The target is an acyl carrier protein from Streptomyces.

Target sequence: MTVSSEVPATGVRESVKEAVAQVLEREGVDPAVDLFDQGVTSLAFIRIVAQLNEKYGVKLDVTELEDASIDSLAALVDAETGGKDRLTQKGAR

Starting antibody Fv, numbered sequentially along each chain: VH: QVQLVQSGAEVKKPGASVKVSCKASGYDFKSAAINWMRQAPGQGLEWMGWILPRFGLTTYADKFQGRVTFTLDTSISTAYMELSRLRSDDTAVYYCARQERGSNALDYWGQGTLVTVSS VL: DVVMTQSPLSLPVTLGQPASISCRSSQSYVDSRGKTYLHWYLQKPGQSPQLLIYLVSNRFSGVPDRFSGSGSGTDFTLKISRVEAEDVGVYYCMQKDWLVPTFGQGTKLEIK

This is the structural model for those sequences.
């Protein structure tokens, strides 16, 4: 059963875009292009992953990624959360 | 068919550095992380970190941060581990292992490289 | 930090008899897909570790069916139904999320 506390109107992809924009302190990141091809450092990438882990209460497995795009990160978040878009939930699987 | 072949044994003095190679074959080298472990004589396995060749992304265990560096030569499907400022308690067998996607198990291991650090 | 505790640390077994090794994790980890990242390795004398069991209970390719794994939460068990001479070595459990593996201390299995 999906928990009713989902963040309204914000999809996982949009939440990932926000996390990326926040860590990089910029806009205009192409969601289909690998972040490392857009000047993202390994440290920045780890910080983005950490924010997503905190927000969704998950431990994202970046070794699963074919590329490090926003779209791929969003797909990974979807896989770990079963498609829920919500803040960390203690005791969830 | 997957195989990881490591470089040969090394004898080093304290304060020196050692660079161990790990040549991979039988799979797409970029598709899986390479983990590095060591095992001191008579001791258990100790994880040192991993490198993900697809992105060049590295993670080092806290104990080794600042002394260990992982690098790659993707043209020859080879990962390298360099450990600096060697001490006698760095004497160990060093292993590379492939991390299988999905399970995160270390499914194939190199044969090990003995590094002896003696004064 | 996860701590993996194995028992026993030394396991003398009569050839042909069963053996059982326990592994306890200080923290349970199961991802949203139901995967538990608990694996077992055997290091035979003079050899590299080799994967035996992955994700709690799946035998790796070429591993005899006398090896089985079970468990959930924080408690896991490796069983050998009939110990053979080639089973001698040190057994390690390992829990690994994508980032950091943690090995148990090892269990040395010997024929008595």
């Amino acid at each position: 059963m999906t928990v009713s506390s989902e963040v309204p109107a914000t999809g996982v992809r949009e939440s990932v875009k926000e996390a990326v924009a926040q860590v990089l302190e910029r806009e205009g990141v192409d969601p289909a292009v690998d972040l490392f091809d857009q000047g993202v450092t390994s440290l920045a990438f780890i910080r983005i992953v950490a924010q997503l882990n905190e927000k969704y209460g998950v431990k994202l497995d970046v070794t699963e990624l074919e590329d490090a795009s926003i779209d791929s990160l969003a797909a990974l978040v979807d896989a770990e959360t079963g498609g829920k878009d919500r803040l960390t939930q203690k005791g969830a699987r | 068919q997957v195989q990881l072949v490591q470089s040969g044994a090394e004898v080093k003095k304290p304060g020196a550095s050692v660079k161990v190679s790990c040549k991979a074959s039988g799979y797409d080298f970029k598709s899986a992380a390479i983990n590095w472990m060591r095992q001191a004589p008579g001791q258990g396995l100790e994880w040192m970190g991993w490198i993900l060749p697809r992105f060049g992304l590295t993670t080092y265990a806290d104990k080794f941060q600042g002394r260990v560096t992982f690098t790659l030569d993707t043209s020859i499907s080879t990962a390298y581990m360099e450990l600096s400022r060697l001490r006698s308690d760095d004497t160990a067998v060093y292993y590379c292992a492939r991390q299988e996607r999905g399970s995160n198990a270390l499914d194939y291991w190199g044969q090990g490289t003995l590094v002896t650090v003696s004064s | 930090d996860v701590v993996m505790t194995q028992s026993p640390l030394s396991l003398p077994v009569t050839l042909g008899q069963p053996a059982s090794i326990s592994c306890r994790s200080s923290q349970s980890y199961v991802d949203s897909r139901g995967k538990t990242y608990l694996h077992w390795y055997l290091q035979k004398p003079g050899q590299s570790p080799q994967l035996l069991i992955y994700l709690v209970s799946n035998r790796f390719s070429g591993v005899p069916d006398r090896f089985s794994g079970s468990g959930s939460g924080t408690d896991f068990t490796l069983k050998i139904s009939r110990v053979e001479a080639e089973d001698v070595g040190v057994y390690y459990c390992m829990q690994k999320d994508w980032l950091v593996p943690t090995f148990g201390q090892g269990t040395k299995l010997e024929i008595k």

All structures and binding outcomes here are computed predictions, so experiments might show something different.

## Round 1

Judge the variant with heavy-chain F55→I and L57→Y: does predicted binding drop?

Prediction: Yes, it drops. In the starting design, our baseline, heavy-chain F55 rests against target F36, L65, D67 and A68, and heavy-chain L57 against target S42, F45 and I46. The variant cannot be placed reliably. Tyrosine may be too bulky for this largely hydrophobic patch, but either substitution could be responsible.

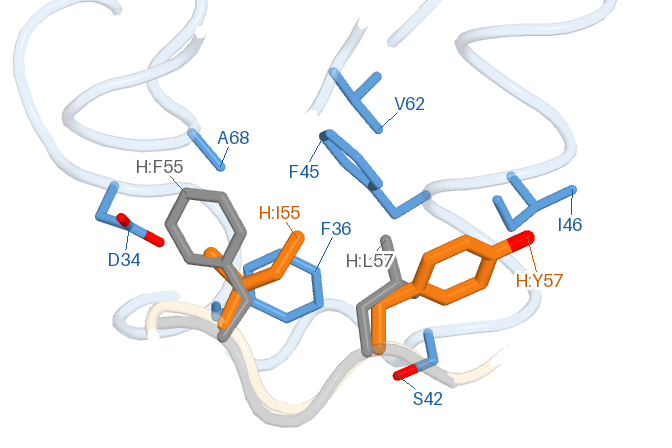
Heavy-chain F55→I and L57→Y overlaid on the baseline pose near target F36, F45 and I46, with old side chains gray, new ones orange and target residues blue. Each close-up shows one of several predicted models, with close polar atoms joined by dashes; the text follows the consensus of the predictions, so the two can differ.

## Round 2

Is the variant with light-chain D31→E and W98→M expected to keep, gain or lose binding?

Prediction: Likely to keep it, and the baseline stays. Light-chain D31 sits near the similarly negative target E80, whereas E31 has no lasting contact. Methionine preserves the tryptophan's contact with target K59. The pose shifts and light-chain S32 loses its hold on target E80, perhaps offsetting any relief from repulsion.

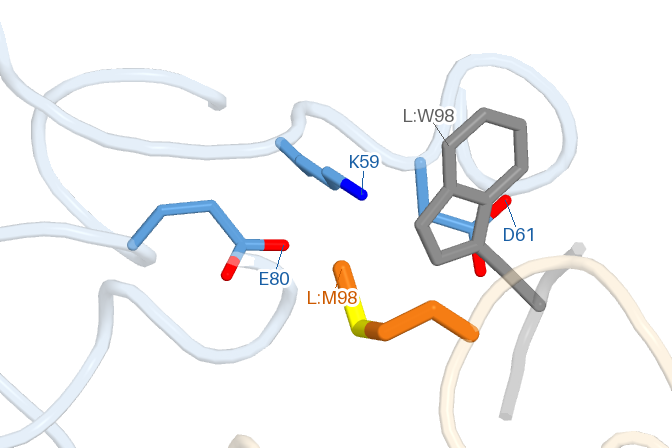
Light-chain W98→M near target K59, D61 and E80, with the old binder overlaid on the new pose.

## Round 3

Could you check whether heavy-chain R54→W with R101→A gives the target a stronger predicted partner?

Prediction: No, a weaker one. Heavy-chain R54 lies against target E66, while heavy-chain R101 forms a salt bridge with that glutamate and a hydrogen bond to the target's E64 backbone. No dependable pose emerges, possibly because both positive charges beside this acidic loop disappear together.

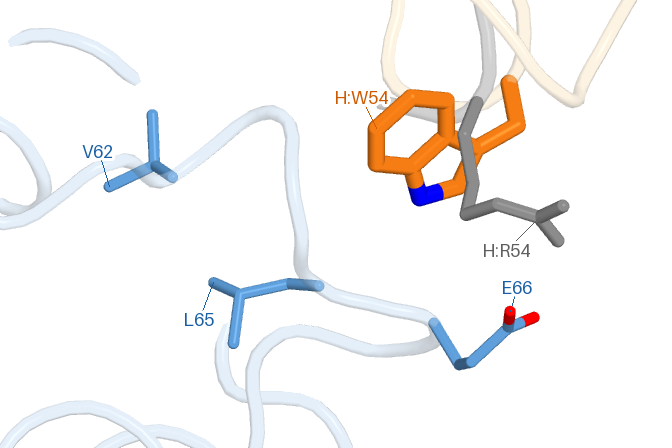
Heavy-chain R54→W overlaid on the baseline pose near target V62, L65 and E66.

## Round 4

Claim: heavy-chain R101→N with light-chain S32→Y is predicted to bind better than the baseline. Agree or disagree?

Prediction: Agree, it binds better and becomes the baseline. Heavy-chain N101 gives up the arginine's bonds to target E64 and E66 and only grazes T63. Light-chain Y32 trades serine's hydrogen bonds to the backbone of target A79 and E80 for packing against both, and its own backbone bonds to target R86.

Elsewhere, heavy-chain L57 reaches target F36, and the heavy-chain T58 backbone bonds to target S42. Heavy-chain Q99 loses its bond to target T63, and target E80 loses both its repulsion with light-chain D31 and its salt bridge with light-chain R33. Better packing may outweigh the lost polar contacts, though neither substitution can be credited alone.

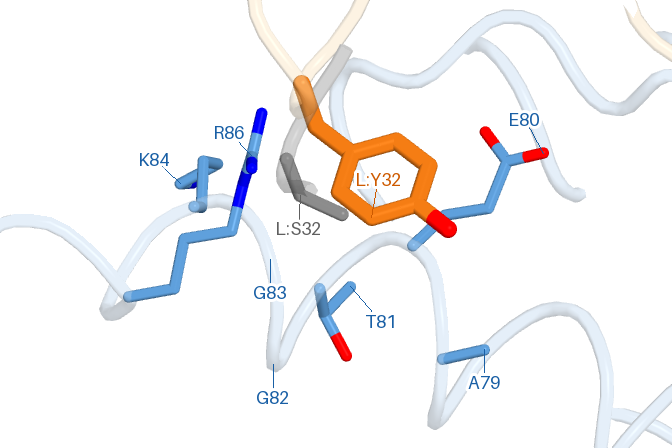
Light-chain S32→Y beside target A79, E80 and R86.

## Round 5

If the binder carried heavy-chain N101→L, would its modelled binding get stronger?

Prediction: No, it would weaken sharply. The asparagine only brushes target T63, and the leucine variant has no reliable pose. So faint a contact does not explain the loss, although a hydrophobic side chain might disturb the antibody loop.

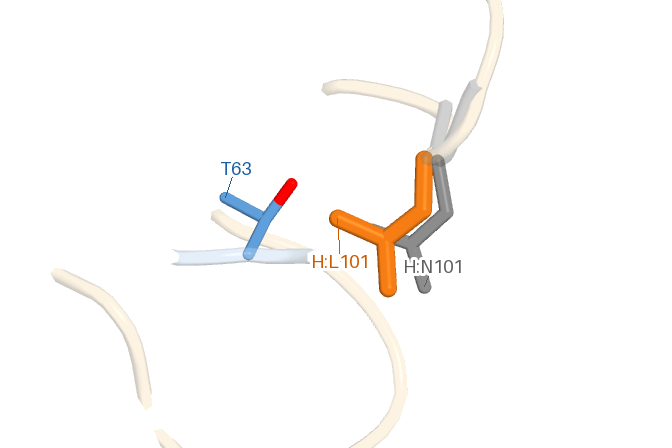
Heavy-chain N101→L overlaid on the baseline pose near target T63.

## Round 6

Judge light-chain W98→M on its own: does predicted binding drop?

Prediction: Yes, it drops steeply. In this baseline the tryptophan lies against target I46, V49, K59 and L60 and hydrogen-bonds to the L60 backbone. Methionine has neither the broad ring nor its NH donor, and no convincing pose results. It may be tolerated in round 2 because the tryptophan there contacts only target K59.

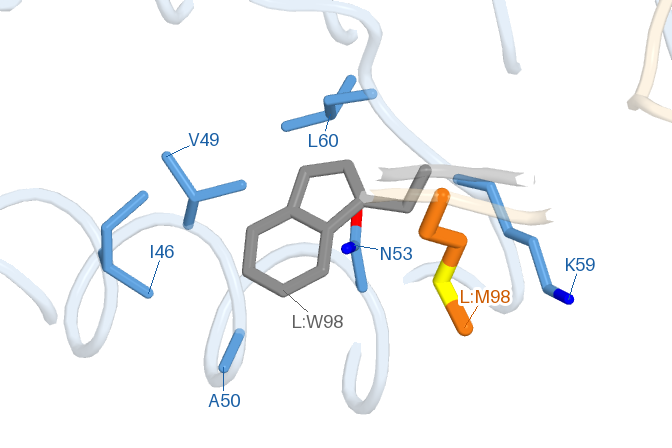
Light-chain W98→M overlaid on the baseline pose near target I46, V49, K59 and L60.

## Round 7

Should we expect heavy-chain R54→W with G56→Q to keep, gain or lose binding?

Prediction: Likely to lose a great deal. Heavy-chain R54 meets target E66 and heavy-chain G56 skims target S42, but the variant's placement is uncertain. Losing a positive charge could matter, as could replacing a glycine that may help the loop turn.

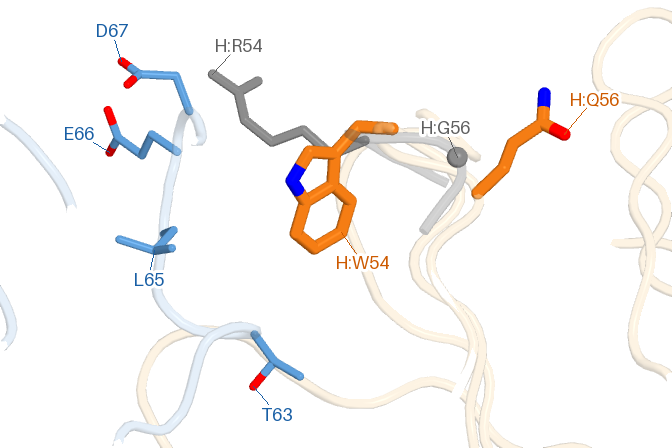
Heavy-chain R54→W and G56→Q near target T63, L65, E66 and D67.

## Round 8

Could you check whether heavy-chain N104→G with light-chain Y29→S makes a stronger predicted partner?

Prediction: Yes, a stronger partner, and the new baseline. The asparagine's hydrogen bond to target D61 and the tyrosine's contact with target K59 vanish, and neither replacement makes a steady contact. Light-chain W98 gains packing with target A50 and N53 while losing it with L60, and light-chain Y32 leaves target A79. Smaller side chains may let the tryptophan settle against the target helix.

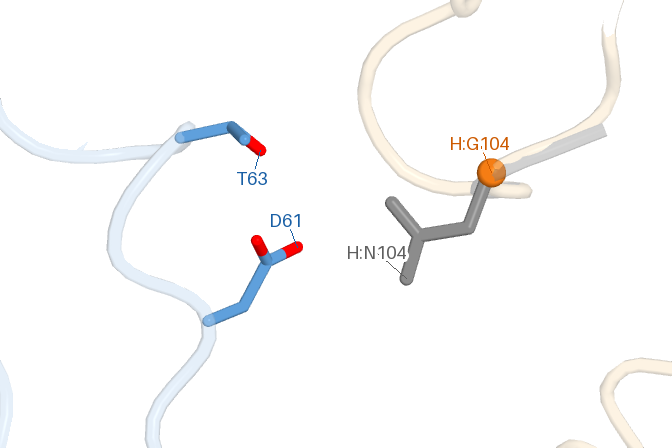
Heavy-chain N104→G near target D61 and T63.

## Round 9

Claim: heavy-chain L52→I with F55→Y improves predicted binding. Agree or disagree?

Prediction: Disagree; it binds far worse. Heavy-chain L52 lightly touches target V62 and T63, and heavy-chain F55 sits against target F36, L65, D67 and A68. The variant has no trustworthy pose. An added hydroxyl or a branch closer to the backbone may fit poorly here.

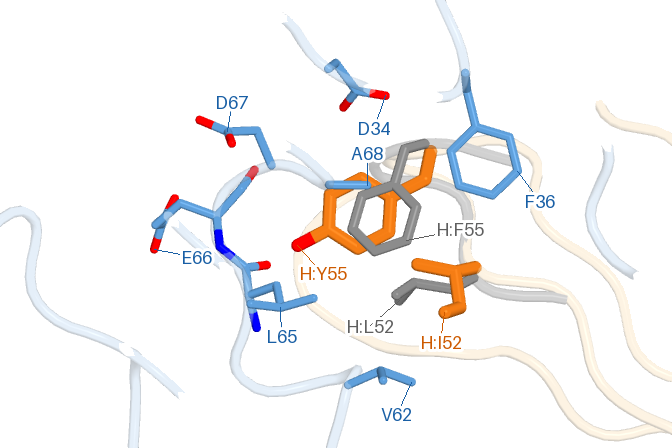
Heavy-chain L52→I and F55→Y overlaid on the baseline pose near target F36, V62, L65 and D67.

## Round 10

If the binder carried heavy-chain F55→K and L57→I, would its modelled binding get stronger?

Prediction: No, it would weaken greatly. Lysine forms a salt bridge with target D34 and still meets D67, but loses the phenylalanine's contacts with F36, L65 and A68. Isoleucine keeps target F36 and F45 but loses S42, I46 and V62. The new charge pair apparently cannot repay the lost packing.

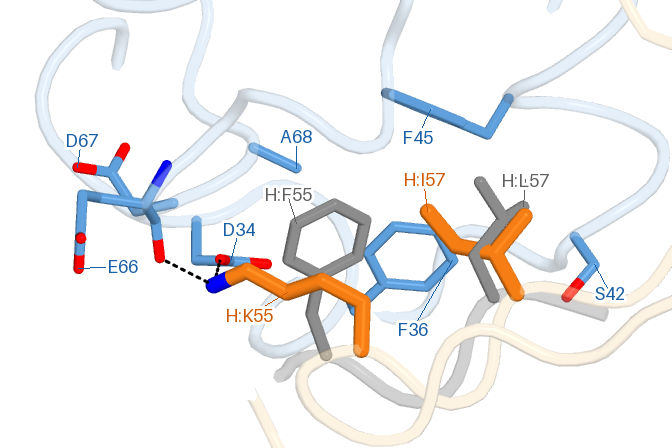
Heavy-chain F55→K and L57→I near target D34, F36, F45 and D67.

## Round 11

Judge the heavy-chain F55→L variant: does predicted binding drop?

Prediction: No, it climbs, and this becomes the baseline. Leucine keeps target L65 and D67 but gives up F36 and A68, while heavy-chain R54 loses a hydrogen bond to the target's L65 backbone. These losses do not explain the gain, though a smaller hydrophobic side chain may sit with less strain.

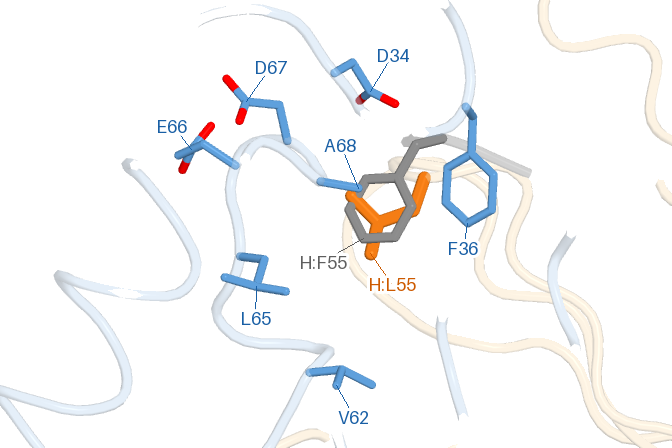
Heavy-chain F55→L near target F36, L65, D67 and A68.

## Round 12

Is heavy-chain L55→F with light-chain Y32→S expected to keep, gain or lose binding?

Prediction: Likely to lose binding. Phenylalanine recovers target F36 and A68, and heavy-chain R54 regains its bond to target L65. Serine only skims target G57, V58 and E80, whereas tyrosine presses against the latter two. Round 11 already favors leucine, so the serine's share of the loss is unclear.

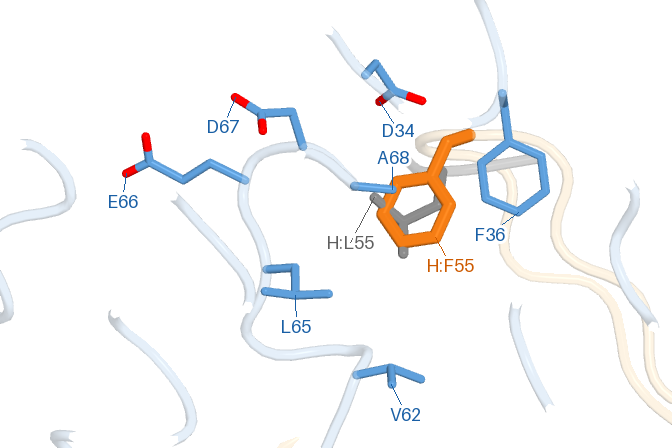
Heavy-chain L55→F near target F36, L65, D67 and A68.

## Round 13

Could you check whether heavy-chain L57→F with light-chain W98→I gives a stronger predicted partner?

Prediction: No, a much weaker one. Heavy-chain L57 nestles among target F36, S42, F45, I46 and V62. Light-chain W98 covers target I46, V49, A50, N53 and K59 and bonds to the L60 backbone. The variant cannot be placed with confidence. Phenylalanine may crowd the first site, while isoleucine may underfill the second.

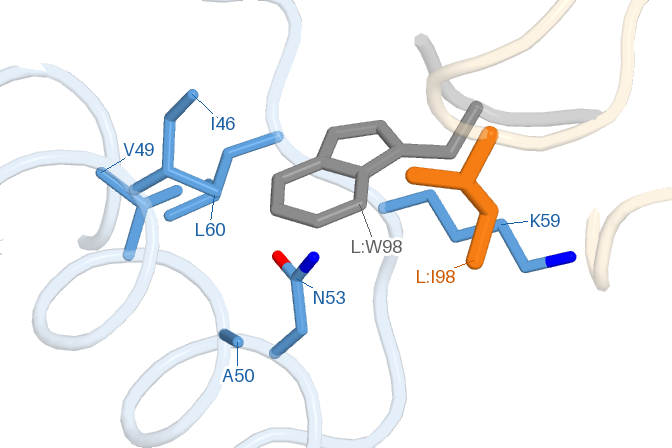
Light-chain W98→I overlaid on the baseline pose near target I46, V49, N53 and L60.

## Round 14

Claim: heavy-chain L55→F with N101→R is a better predicted binder than the baseline. Agree or disagree?

Prediction: Disagree; it binds far worse. Phenylalanine again adds target F36 and A68. Arginine swaps a faint touch on target T63 for packing and a backbone hydrogen bond at E64, which heavy-chain G102 also bonds to. However, heavy-chain L57 loses target V62 and the heavy-chain T58 side chain loses target S42. Gripping the acidic loop may pull the antibody from a better seat.

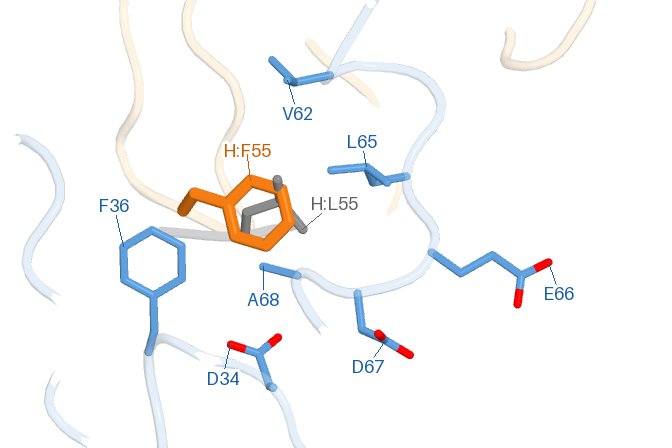
Heavy-chain L55→F near target F36, V62, L65 and A68.

## Round 15

If the binder carried heavy-chain R54→V and T58→S, would its modelled binding get stronger?

Prediction: No, it would weaken instead. Valine still touches target E66 but lacks arginine's complementary charge. Serine keeps the backbone hydrogen bond to target S42 but not threonine's side-chain bond, and heavy-chain L57 loses target V62. Any of these could contribute.

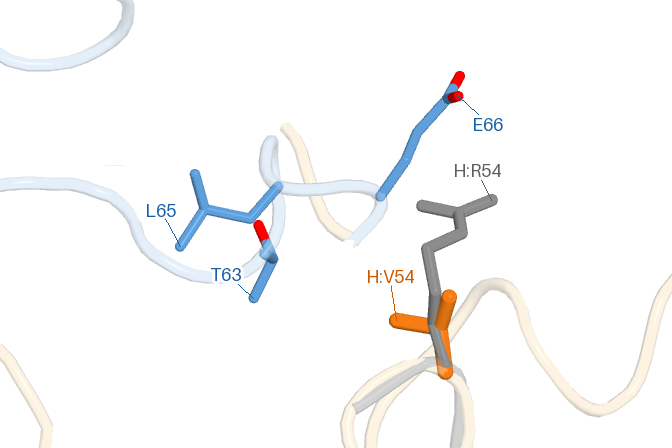
Heavy-chain R54→V near target T63, L65 and E66.

## Round 16

Judge the heavy-chain T58→I variant: does predicted binding drop?

Prediction: No, it holds steady, and the baseline keeps threonine. Isoleucine loses the side-chain hydrogen bond to target S42 but retains the backbone one, suggesting that the hydroxyl is dispensable.

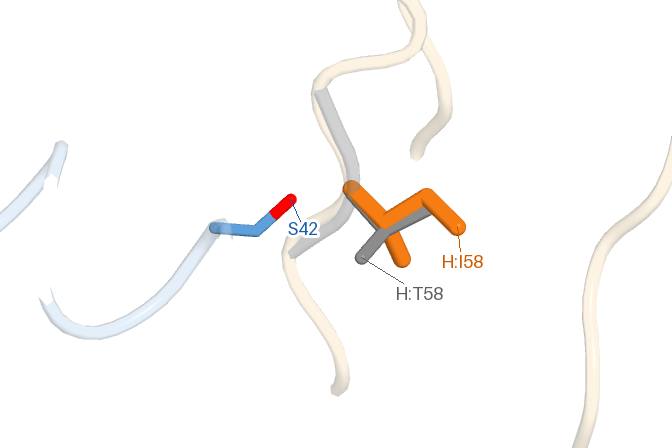
Heavy-chain T58→I beside target S42.

## Round 17

Would you expect heavy-chain T59→L with G102→H to keep, gain or lose binding?

Prediction: Likely to keep it, and neither substitution is carried forward. Leucine contacts target I46 as threonine does, while histidine grazes target E64 where glycine grazes D61. The interface seems to gain and lose little.

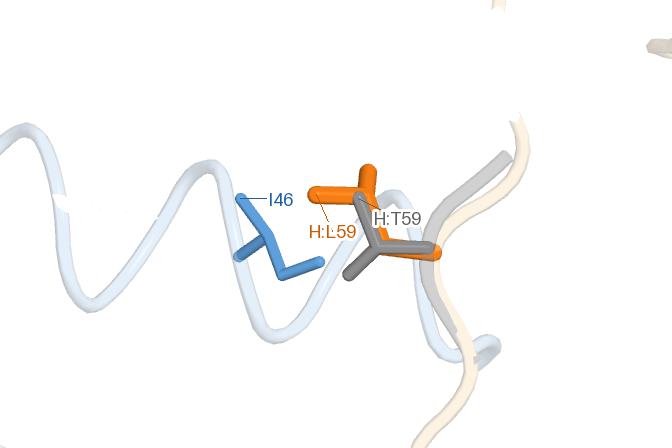
Heavy-chain T59→L beside target I46.

## What does this target want from a binder?

The best design, from round 11, is predicted to bind far better than the start and has a confidently modelled interface. It carries heavy-chain F55→L, R101→N and N104→G with light-chain Y29→S and S32→Y.

Final sequence: VH: QVQLVQSGAEVKKPGASVKVSCKASGYDFKSAAINWMRQAPGQGLEWMGWILPRLGLTTYADKFQGRVTFTLDTSISTAYMELSRLRSDDTAVYYCARQENGSGALDYWGQGTLVTVSS VL: DVVMTQSPLSLPVTLGQPASISCRSSQSSVDYRGKTYLHWYLQKPGQSPQLLIYLVSNRFSGVPDRFSGSGSGTDFTLKISRVEAEDVGVYYCMQKDWLVPTFGQGTKLEIK

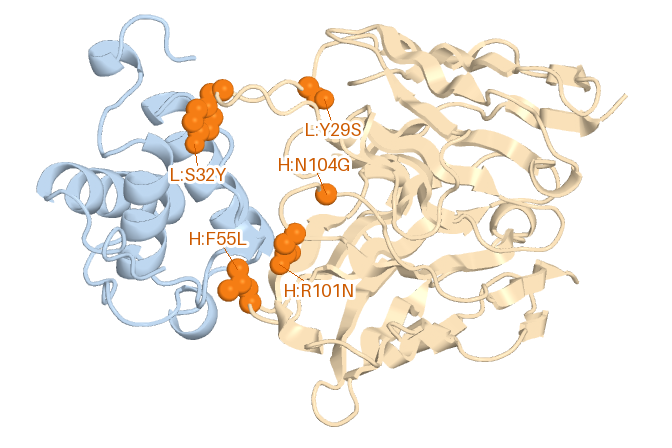
The whole final complex, with the target pale blue, the binder pale orange and side chains that differ from the start as orange spheres.

The predictions favor a hydrophobic core around target I46. Light-chain W98 supplies a broad ring and a hydrogen bond to the target's L60 backbone, while heavy-chain L57 fits beside target F36 and F45. Heavy-chain T59 and light-chain L99 add further contact with target I46. At heavy-chain 55, leucine is preferred to phenylalanine despite touching less of the target.

Around this core, the favored design sets heavy-chain R54 against target E66, light-chain Y32 against target V58 and E80, and light-chain D97 in a salt bridge with target K59. Heavy-chain 58 bonds to target S42 through its backbone and accepts threonine or isoleucine. Small residues at heavy-chain 104 and light-chain 29 are favored as a pair.

The predictions argue against replacing light-chain W98 once it is seated, and favor asparagine at heavy-chain 101 over leucine and probably arginine. Every variant that replaces heavy-chain R54 or L57 also fares worse, though always alongside another substitution. Extra salt bridges or hydrogen bonds appear to be a poor trade when they cost hydrophobic fit.